Student: The target is a PRC domain containing protein from Streptomyces: MTENPWTFGADCGHLPGTDLTGWDVEAADGHIGTVAEHSDEAGDVHLVVDAGAWIFGKLLVPAGAVARFDARRRTLCLSLTKEQVKDAPQFLPDRDLADRQYREDVAAYYRMALDSCP

The starting nanobody, numbered sequentially, is: QVQLQESGGGLVQAGGSLRLSCAASAATSIVKNMGWYRQAPGKERAAAAAAARHVGGKAADSVKGRFTISRDNAKNTVYLQMNSLKPEDTAVYYCAAQIGSTTEDDYWGQGTQVTVSS

Predicted structure:
């Protein structure tokens, strides 16, 4: 089960127990936003990222999409571009997290997008 | 210059139906998320529904079961089917689209009035 999107990857430098709220989130080509909330629950590890400059600026980012922790800068780094992150399924304000189909759609999208990275 | 062309608003009695449509014209980049916001008198503009390019659409919980969003990617067009309309659905409905990679590529329509009489 090497493709669980709801867990941090082994090599990302995850810091268990750290409150990630307020950390910056950066794509390969620049800043996306900040962590608004996150879950460390096993099988459901994710970030909700506030990219407030975008029209649909709330993002559900599965932990498996995080490539690296940069503790010195309090930054989570994604290997995806801003364009790829912006193309992810919309997170609505009514909180779609309980919707299993939505979570599966997000996981499938990020798996596909990570496979397309040069 | 990208334009969002909205249509389908109007006056309808409670329990009735309307279908809104919005076409993104002159887009030279992929149209990512498309959706609908609404703003009732005295309220903040709020997301009503969104459709991602890769998956089907999702309506907000407040209108779940009554509104259905659908999308024709070949025409860069999004539709909002509104059934069982209530007076509280009275609002200006704005089409929104994310095109390109940054915030300067996010677009709003000029809005269409939906009025539901009791």

Tutor: Every structure here, and every gain or loss in binding, is a computational estimate rather than a measurement.

Student: How would you categorise K32H/A52W/G56R: affinity-enhancing, affinity-reducing or affinity-neutral?

Tutor: Affinity-enhancing, as predicted, so it becomes the running best. In CDR1, H32 trades a salt bridge with target E83 for a hydrogen bond to D87. In CDR2, A52 touches only target P89, whereas tryptophan's broad ring also reaches F56 and Q90. R56 replaces a glycine with no lasting contact, meeting target Q101 and pairing with negatively charged D105. Any of the three may contribute.

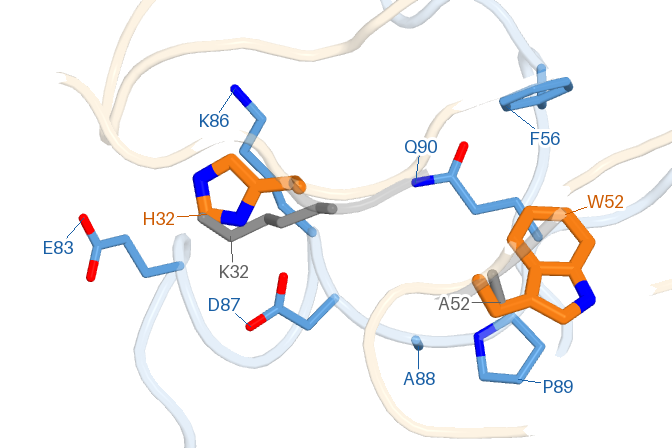
K32H and A52W near target F56, D87 and P89, with old side chains gray, new ones orange and target residues blue. Dashes in these pictures mark polar contacts in a single prediction; the discussion ignores those that don't recur across predictions.

Student: Would you expect W52T/H54R to help this binder engage the target?

Tutor: No, it is predicted to hinder engagement. T52 gives up target F56, P89 and Q90 for a hydrogen bond to D87's backbone. R54 turns histidine's hydrogen bond with target D87 into a salt bridge but loses M112. The new polar contacts probably cannot repay the lost packing.

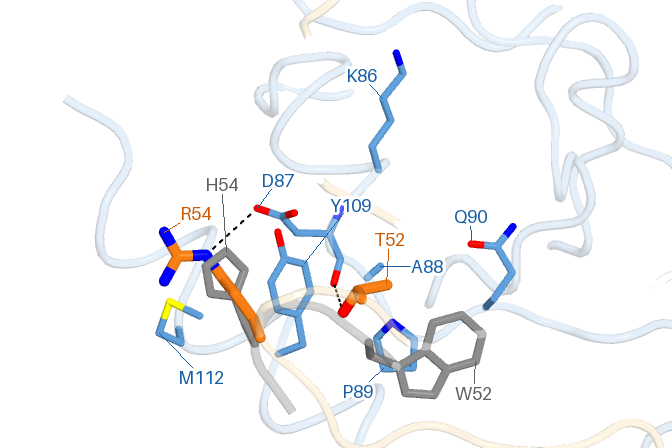
W52T and H54R near target D87, P89, Y109 and M112.

Student: Does K58Q/D106T represent an improvement in binding?

Tutor: Yes, a predicted improvement, and both mutations carry forward. In CDR2, Q58 gives up lysine's salt bridges to target D96 and D99, keeps L92 and gains Y102. In CDR3, T106 retains the hydrogen bond to target I55's backbone and adds one to A53's. Neutral side chains may suit these partly hydrophobic surroundings better.

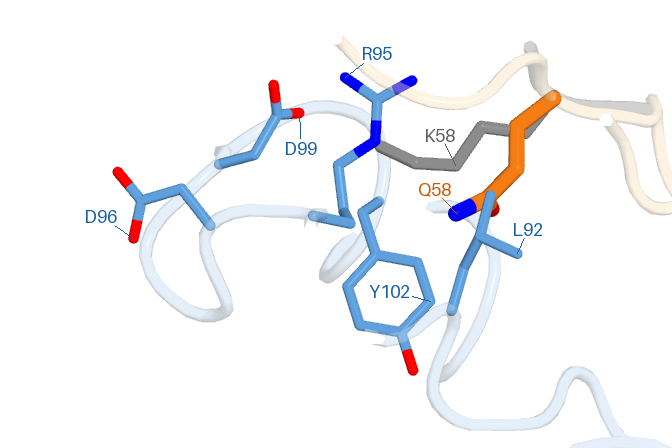
K58Q near target L92, D96, D99 and Y102.

Student: Would G35D/T103L bind any differently from the running best?

Tutor: Yes, far more weakly in the prediction, with no reliable bound arrangement. Binder G35 only grazes target I55 and F56, and binder T103 has no stable partner. Aspartate may force a charge against that hydrophobic pair, though leucine's effect cannot be separated.

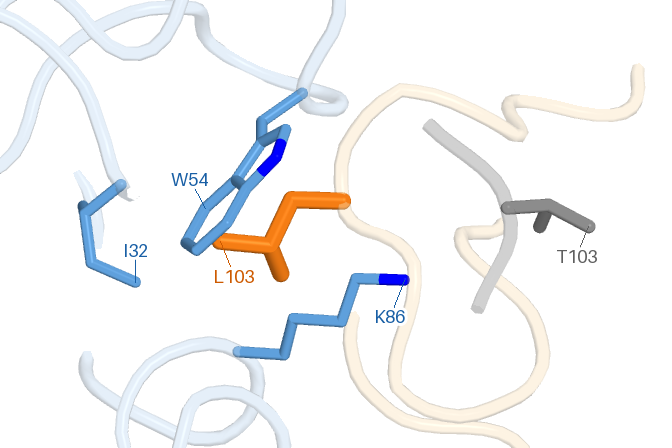
T103L overlaid on the earlier design's pose, near target I32, W54 and K86.

Student: Which category fits R53T/T106Y?

Tutor: Strongly affinity-reducing, by prediction, and the mutant cannot be placed with confidence. It removes the arginine that pairs with target D87, while a bulky tyrosine may not fit where threonine bonds to the backbone of target A53 and I55.

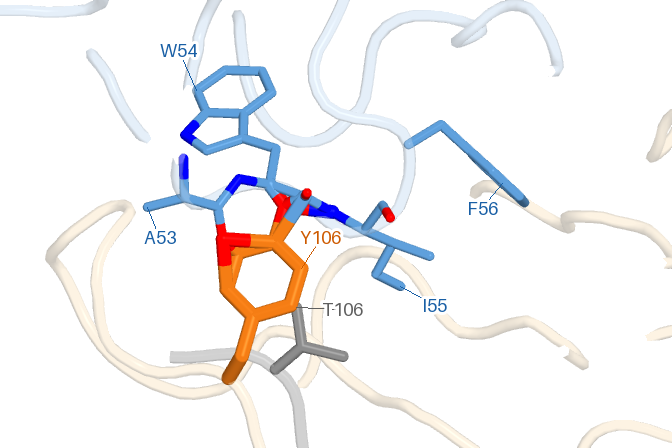
T106Y near target A53, W54, I55 and F56.

Student: Should H54S/R56S/S101E help engagement?

Tutor: No, it is expected to hinder it greatly, leaving the pose uncertain. Serines are probably too short to replace H54 against target D87, Y109 and M112, or R56 against D105. Binder S101 lies against target E83, so glutamate there could add repulsion.

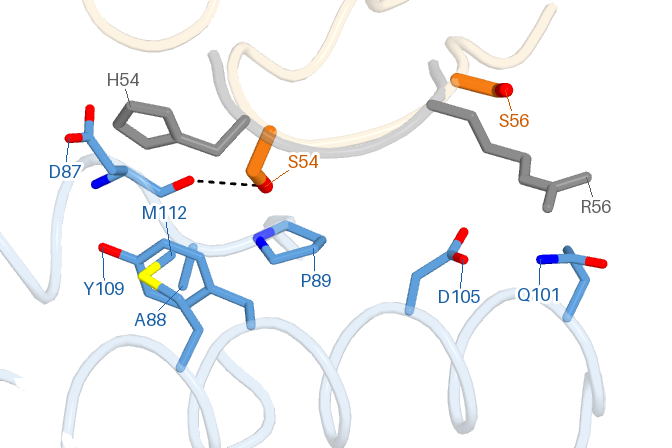
H54S and R56S near target D87, D105, Y109 and M112.

Student: Is W52T/Q98L/T106L an improvement?

Tutor: No, a large predicted regression. T52 again loses tryptophan's packing. In CDR3, leucine side chains cannot form hydrogen bonds, and the bonds from position 98 to target Q90 and from 106 to target A53 and I55 disappear. Binder N33 and Y37 also lose their bonds to the target's backbone.

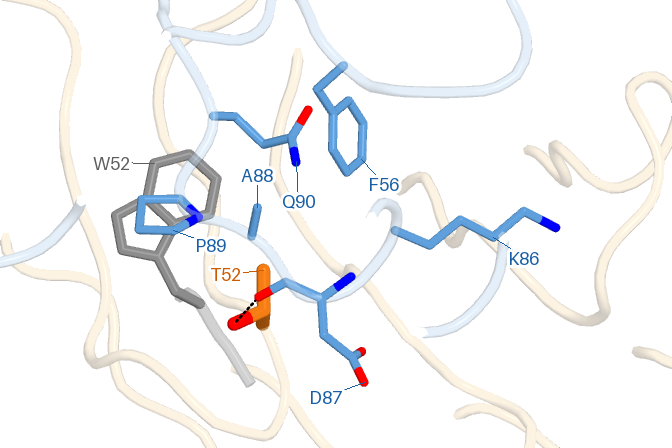
W52T near target F56, D87, P89 and Q90.

Student: Would N33D/A59I change how the nanobody binds?

Tutor: Yes, computed binding is far weaker, and no dependable pose emerges. N33 hydrogen-bonds to the backbone of target K86 and A88, and aspartate lacks its amide donor, a plausible cause. Binder A59 only brushes target L92 and R95, so isoleucine's role is unclear.

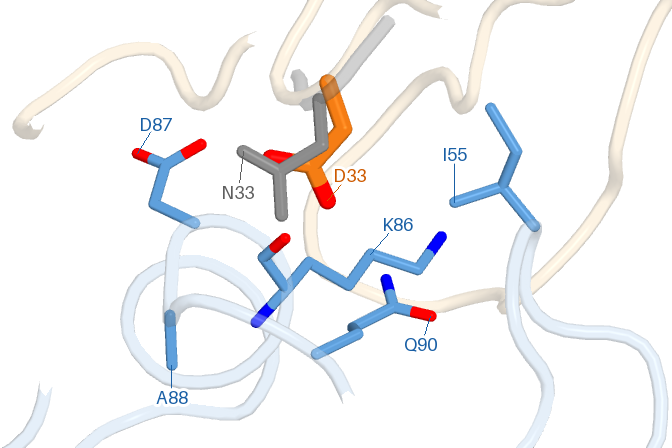
N33D overlaid on the earlier design's pose, near target K86, D87 and A88.

Student: How would you classify R53F/A59V/S101G?

Tutor: As sharply affinity-reducing in the prediction, with the binder's placement unresolved. Phenylalanine cannot reproduce R53's salt bridge to target D87, and glycine removes the serine side chain beside target E83. Valine adds bulk at the interface's edge and could share the blame.

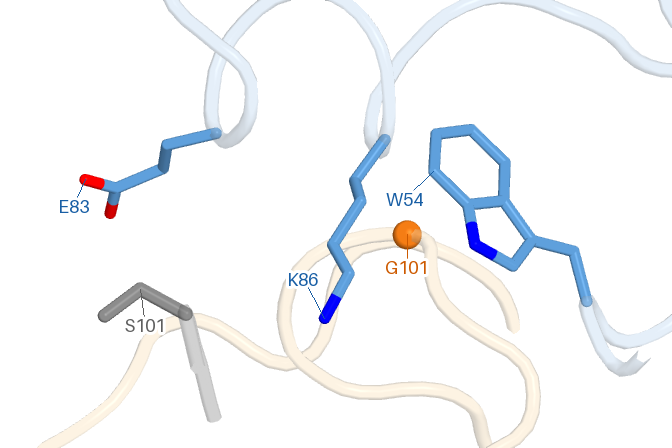
S101G overlaid on the earlier design's pose, near target W54, E83 and K86.

Student: Would you expect R53Y/A59L to help?

Tutor: No, predicted engagement is far poorer, with no trustworthy pose. Binder S101 stays this time, so changing positions 53 and 59 is enough to do harm. Losing the charge pair with target D87 is a likely reason, though leucine might also crowd target L92 and R95.

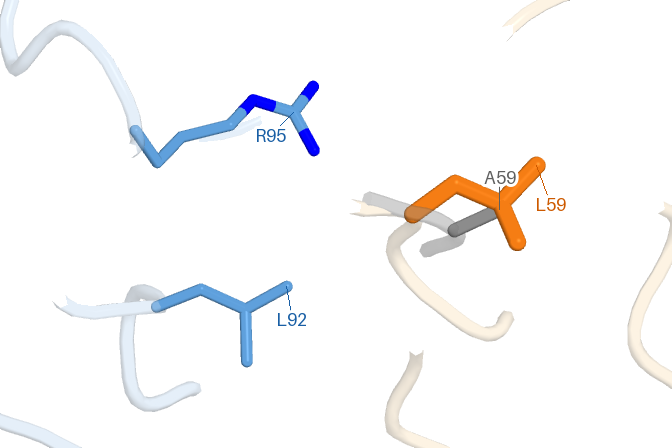
A59L near target L92 and R95.

Student: Does W52L/T103Q improve binding?

Tutor: No, it is a severe computed regression, without a well-defined complex. Leucine is hydrophobic but probably cannot span target F56, P89 and Q90 as tryptophan does. Binder T103 has no persistent contact to lose, although that does not prove glutamine harmless.

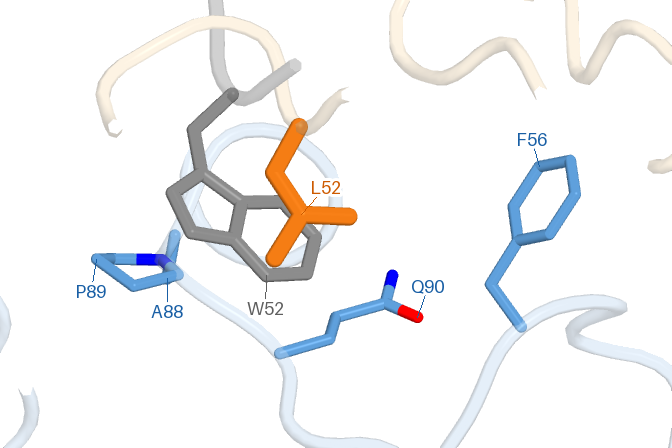
W52L near target F56, A88, P89 and Q90.

Student: Would H32F/N33Y/E104D bind differently from the running best?

Tutor: Yes, far more weakly, as modelled. F32 keeps histidine's neighbours but loses the hydrogen bond to target D87. Y33 rests against target I55 and F56 instead of bonding to K86 and A88, and binder Y37 and T106 lose their bonds to target I55. D104 gains a contact with target A53. Extra packing seems a poor substitute for these hydrogen bonds.

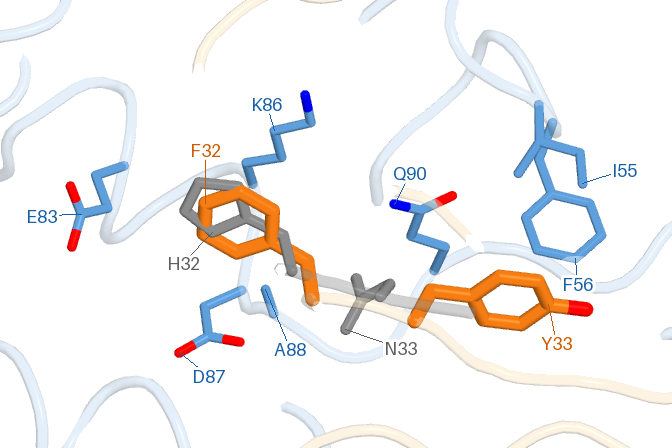
N33Y and H32F near target I55, F56, K86 and D87.

Student: Is R53N/R56Y enhancing, reducing or neutral for affinity?

Tutor: Greatly reducing, the prediction says, and no convincing pose remains. The two arginines form salt bridges with target D87 and D105. Neither replacement is charged, so CDR2 probably loses its electrostatic match to those aspartates.

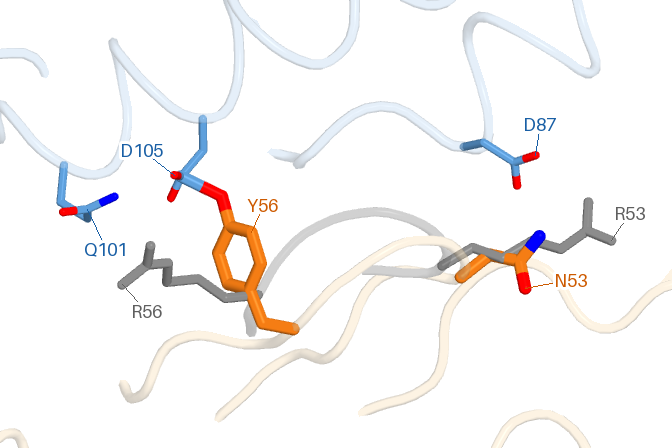
R56Y and R53N near target D87, Q101 and D105.

Student: Might N33Y/R56K help the binder engage?

Tutor: No, it is predicted to hinder it badly, and the new contacts are uncertain. Lysine keeps a positive charge for target D105, albeit with less reach. Suspicion falls more on replacing N33, which bonds to target K86 and A88, but neither mutation is isolated.

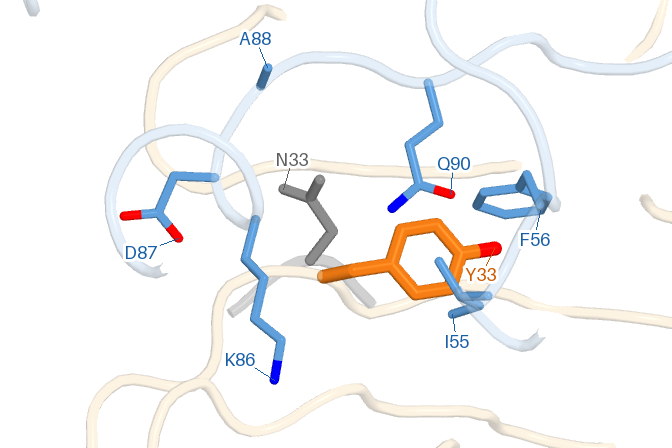
N33Y overlaid on the earlier design's pose, near target I55, F56, K86 and A88.

Student: Does Q98D represent an improvement?

Tutor: Yes, a predicted improvement, and it becomes the running best. Like glutamine, D98 touches target W54 and hydrogen-bonds to Q90, but it also contacts I55 and K86 and bonds to I55's backbone. The shorter side chain seems to fit this loop more closely, and its negative charge may suit the nearby lysine.

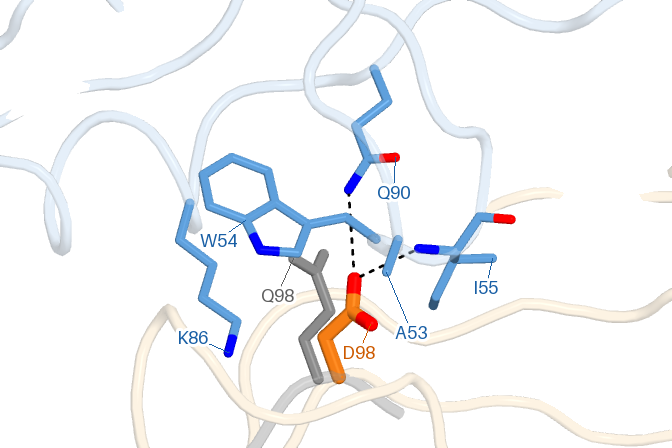
Q98D near target W54, I55, K86 and Q90.

Student: Would M34F make any difference to binding?

Tutor: Yes, modelled binding is weaker. Both side chains at this CDR1 position only skim target I55 and F56, so direct contacts do not explain it. Binder D61 loses target D94, and binder T106 loses its bond to target I55, suggesting that the ring shifts the nanobody's fit indirectly.

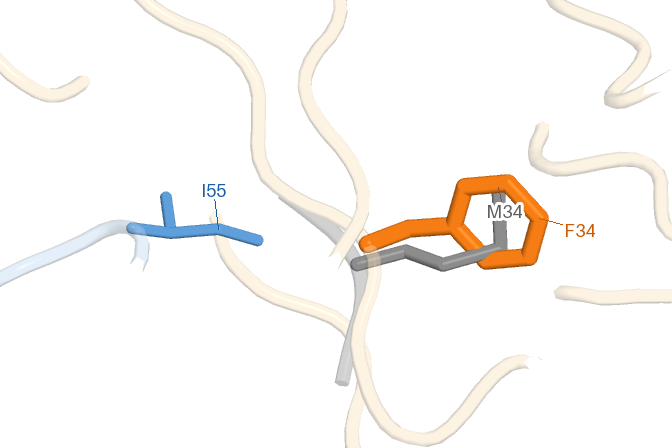
M34F near target I55.

Student: How would you categorise V55T/D98S/S101N?

Tutor: Strongly affinity-reducing, as computed. T55 keeps target P89 and D105 but loses Y109. S98 retains only packing against target I55, without either of aspartate's hydrogen bonds, and N101 loses the backbone hydrogen bond to target K86. These losses probably add up.

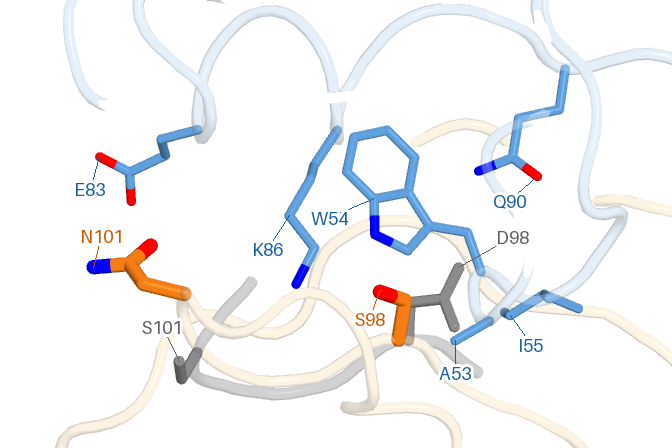
D98S and S101N near target W54, I55, K86 and Q90.

Student: Which design is best overall?

Tutor: The one carrying K32H/A52W/G56R/K58Q/Q98D/D106T, predicted to bind far better than the start, with a confidently modelled interface: QVQLQESGGGLVQAGGSLRLSCAASAATSIVHNMGWYRQAPGKERAAAAAAWRHVRGQAADSVKGRFTISRDNAKNTVYLQMNSLKPEDTAVYYCAADIGSTTEDTYWGQGTQVTVSS

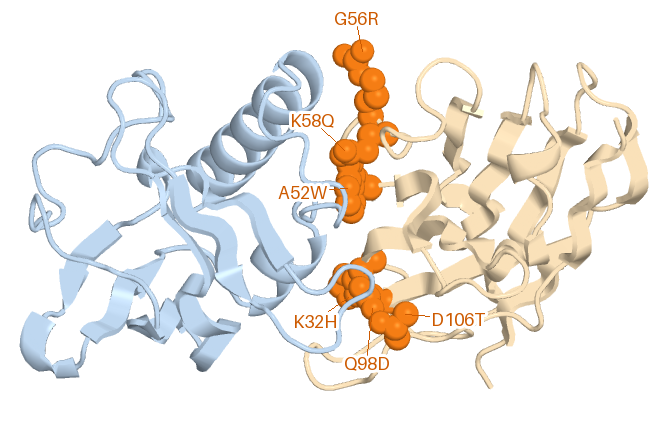
The final complex, with the target pale blue, the binder pale orange and side chains that differ from the start as orange spheres.

Student: What does this target want from a binder?

Tutor: The predictions favor a broad aromatic at binder position 52, against target F56, P89 and Q90, and arginines at 53 and 56 for target D87 and D105. Binder H32 and H54 supply hydrogen bonds to D87, while hydrophobic V55 and neutral Q58 meet target Y109 and Y102 respectively.

They also favor compact polar side chains that bond to the target's backbone: N33 for K86 and A88, D98 for I55, and T106 for A53 and I55. Framework Y37 adds another bond to that loop. Of the retained mutations, only Q98D shows its benefit alone.

The predictions argue against shrinking W52, neutralising those arginines, or putting bulky hydrophobic residues at 33, 98 or 106. They also disfavor phenylalanine at 34 and, less certainly because other mutations accompany them, aspartate at 33 or 35 and larger side chains at 59.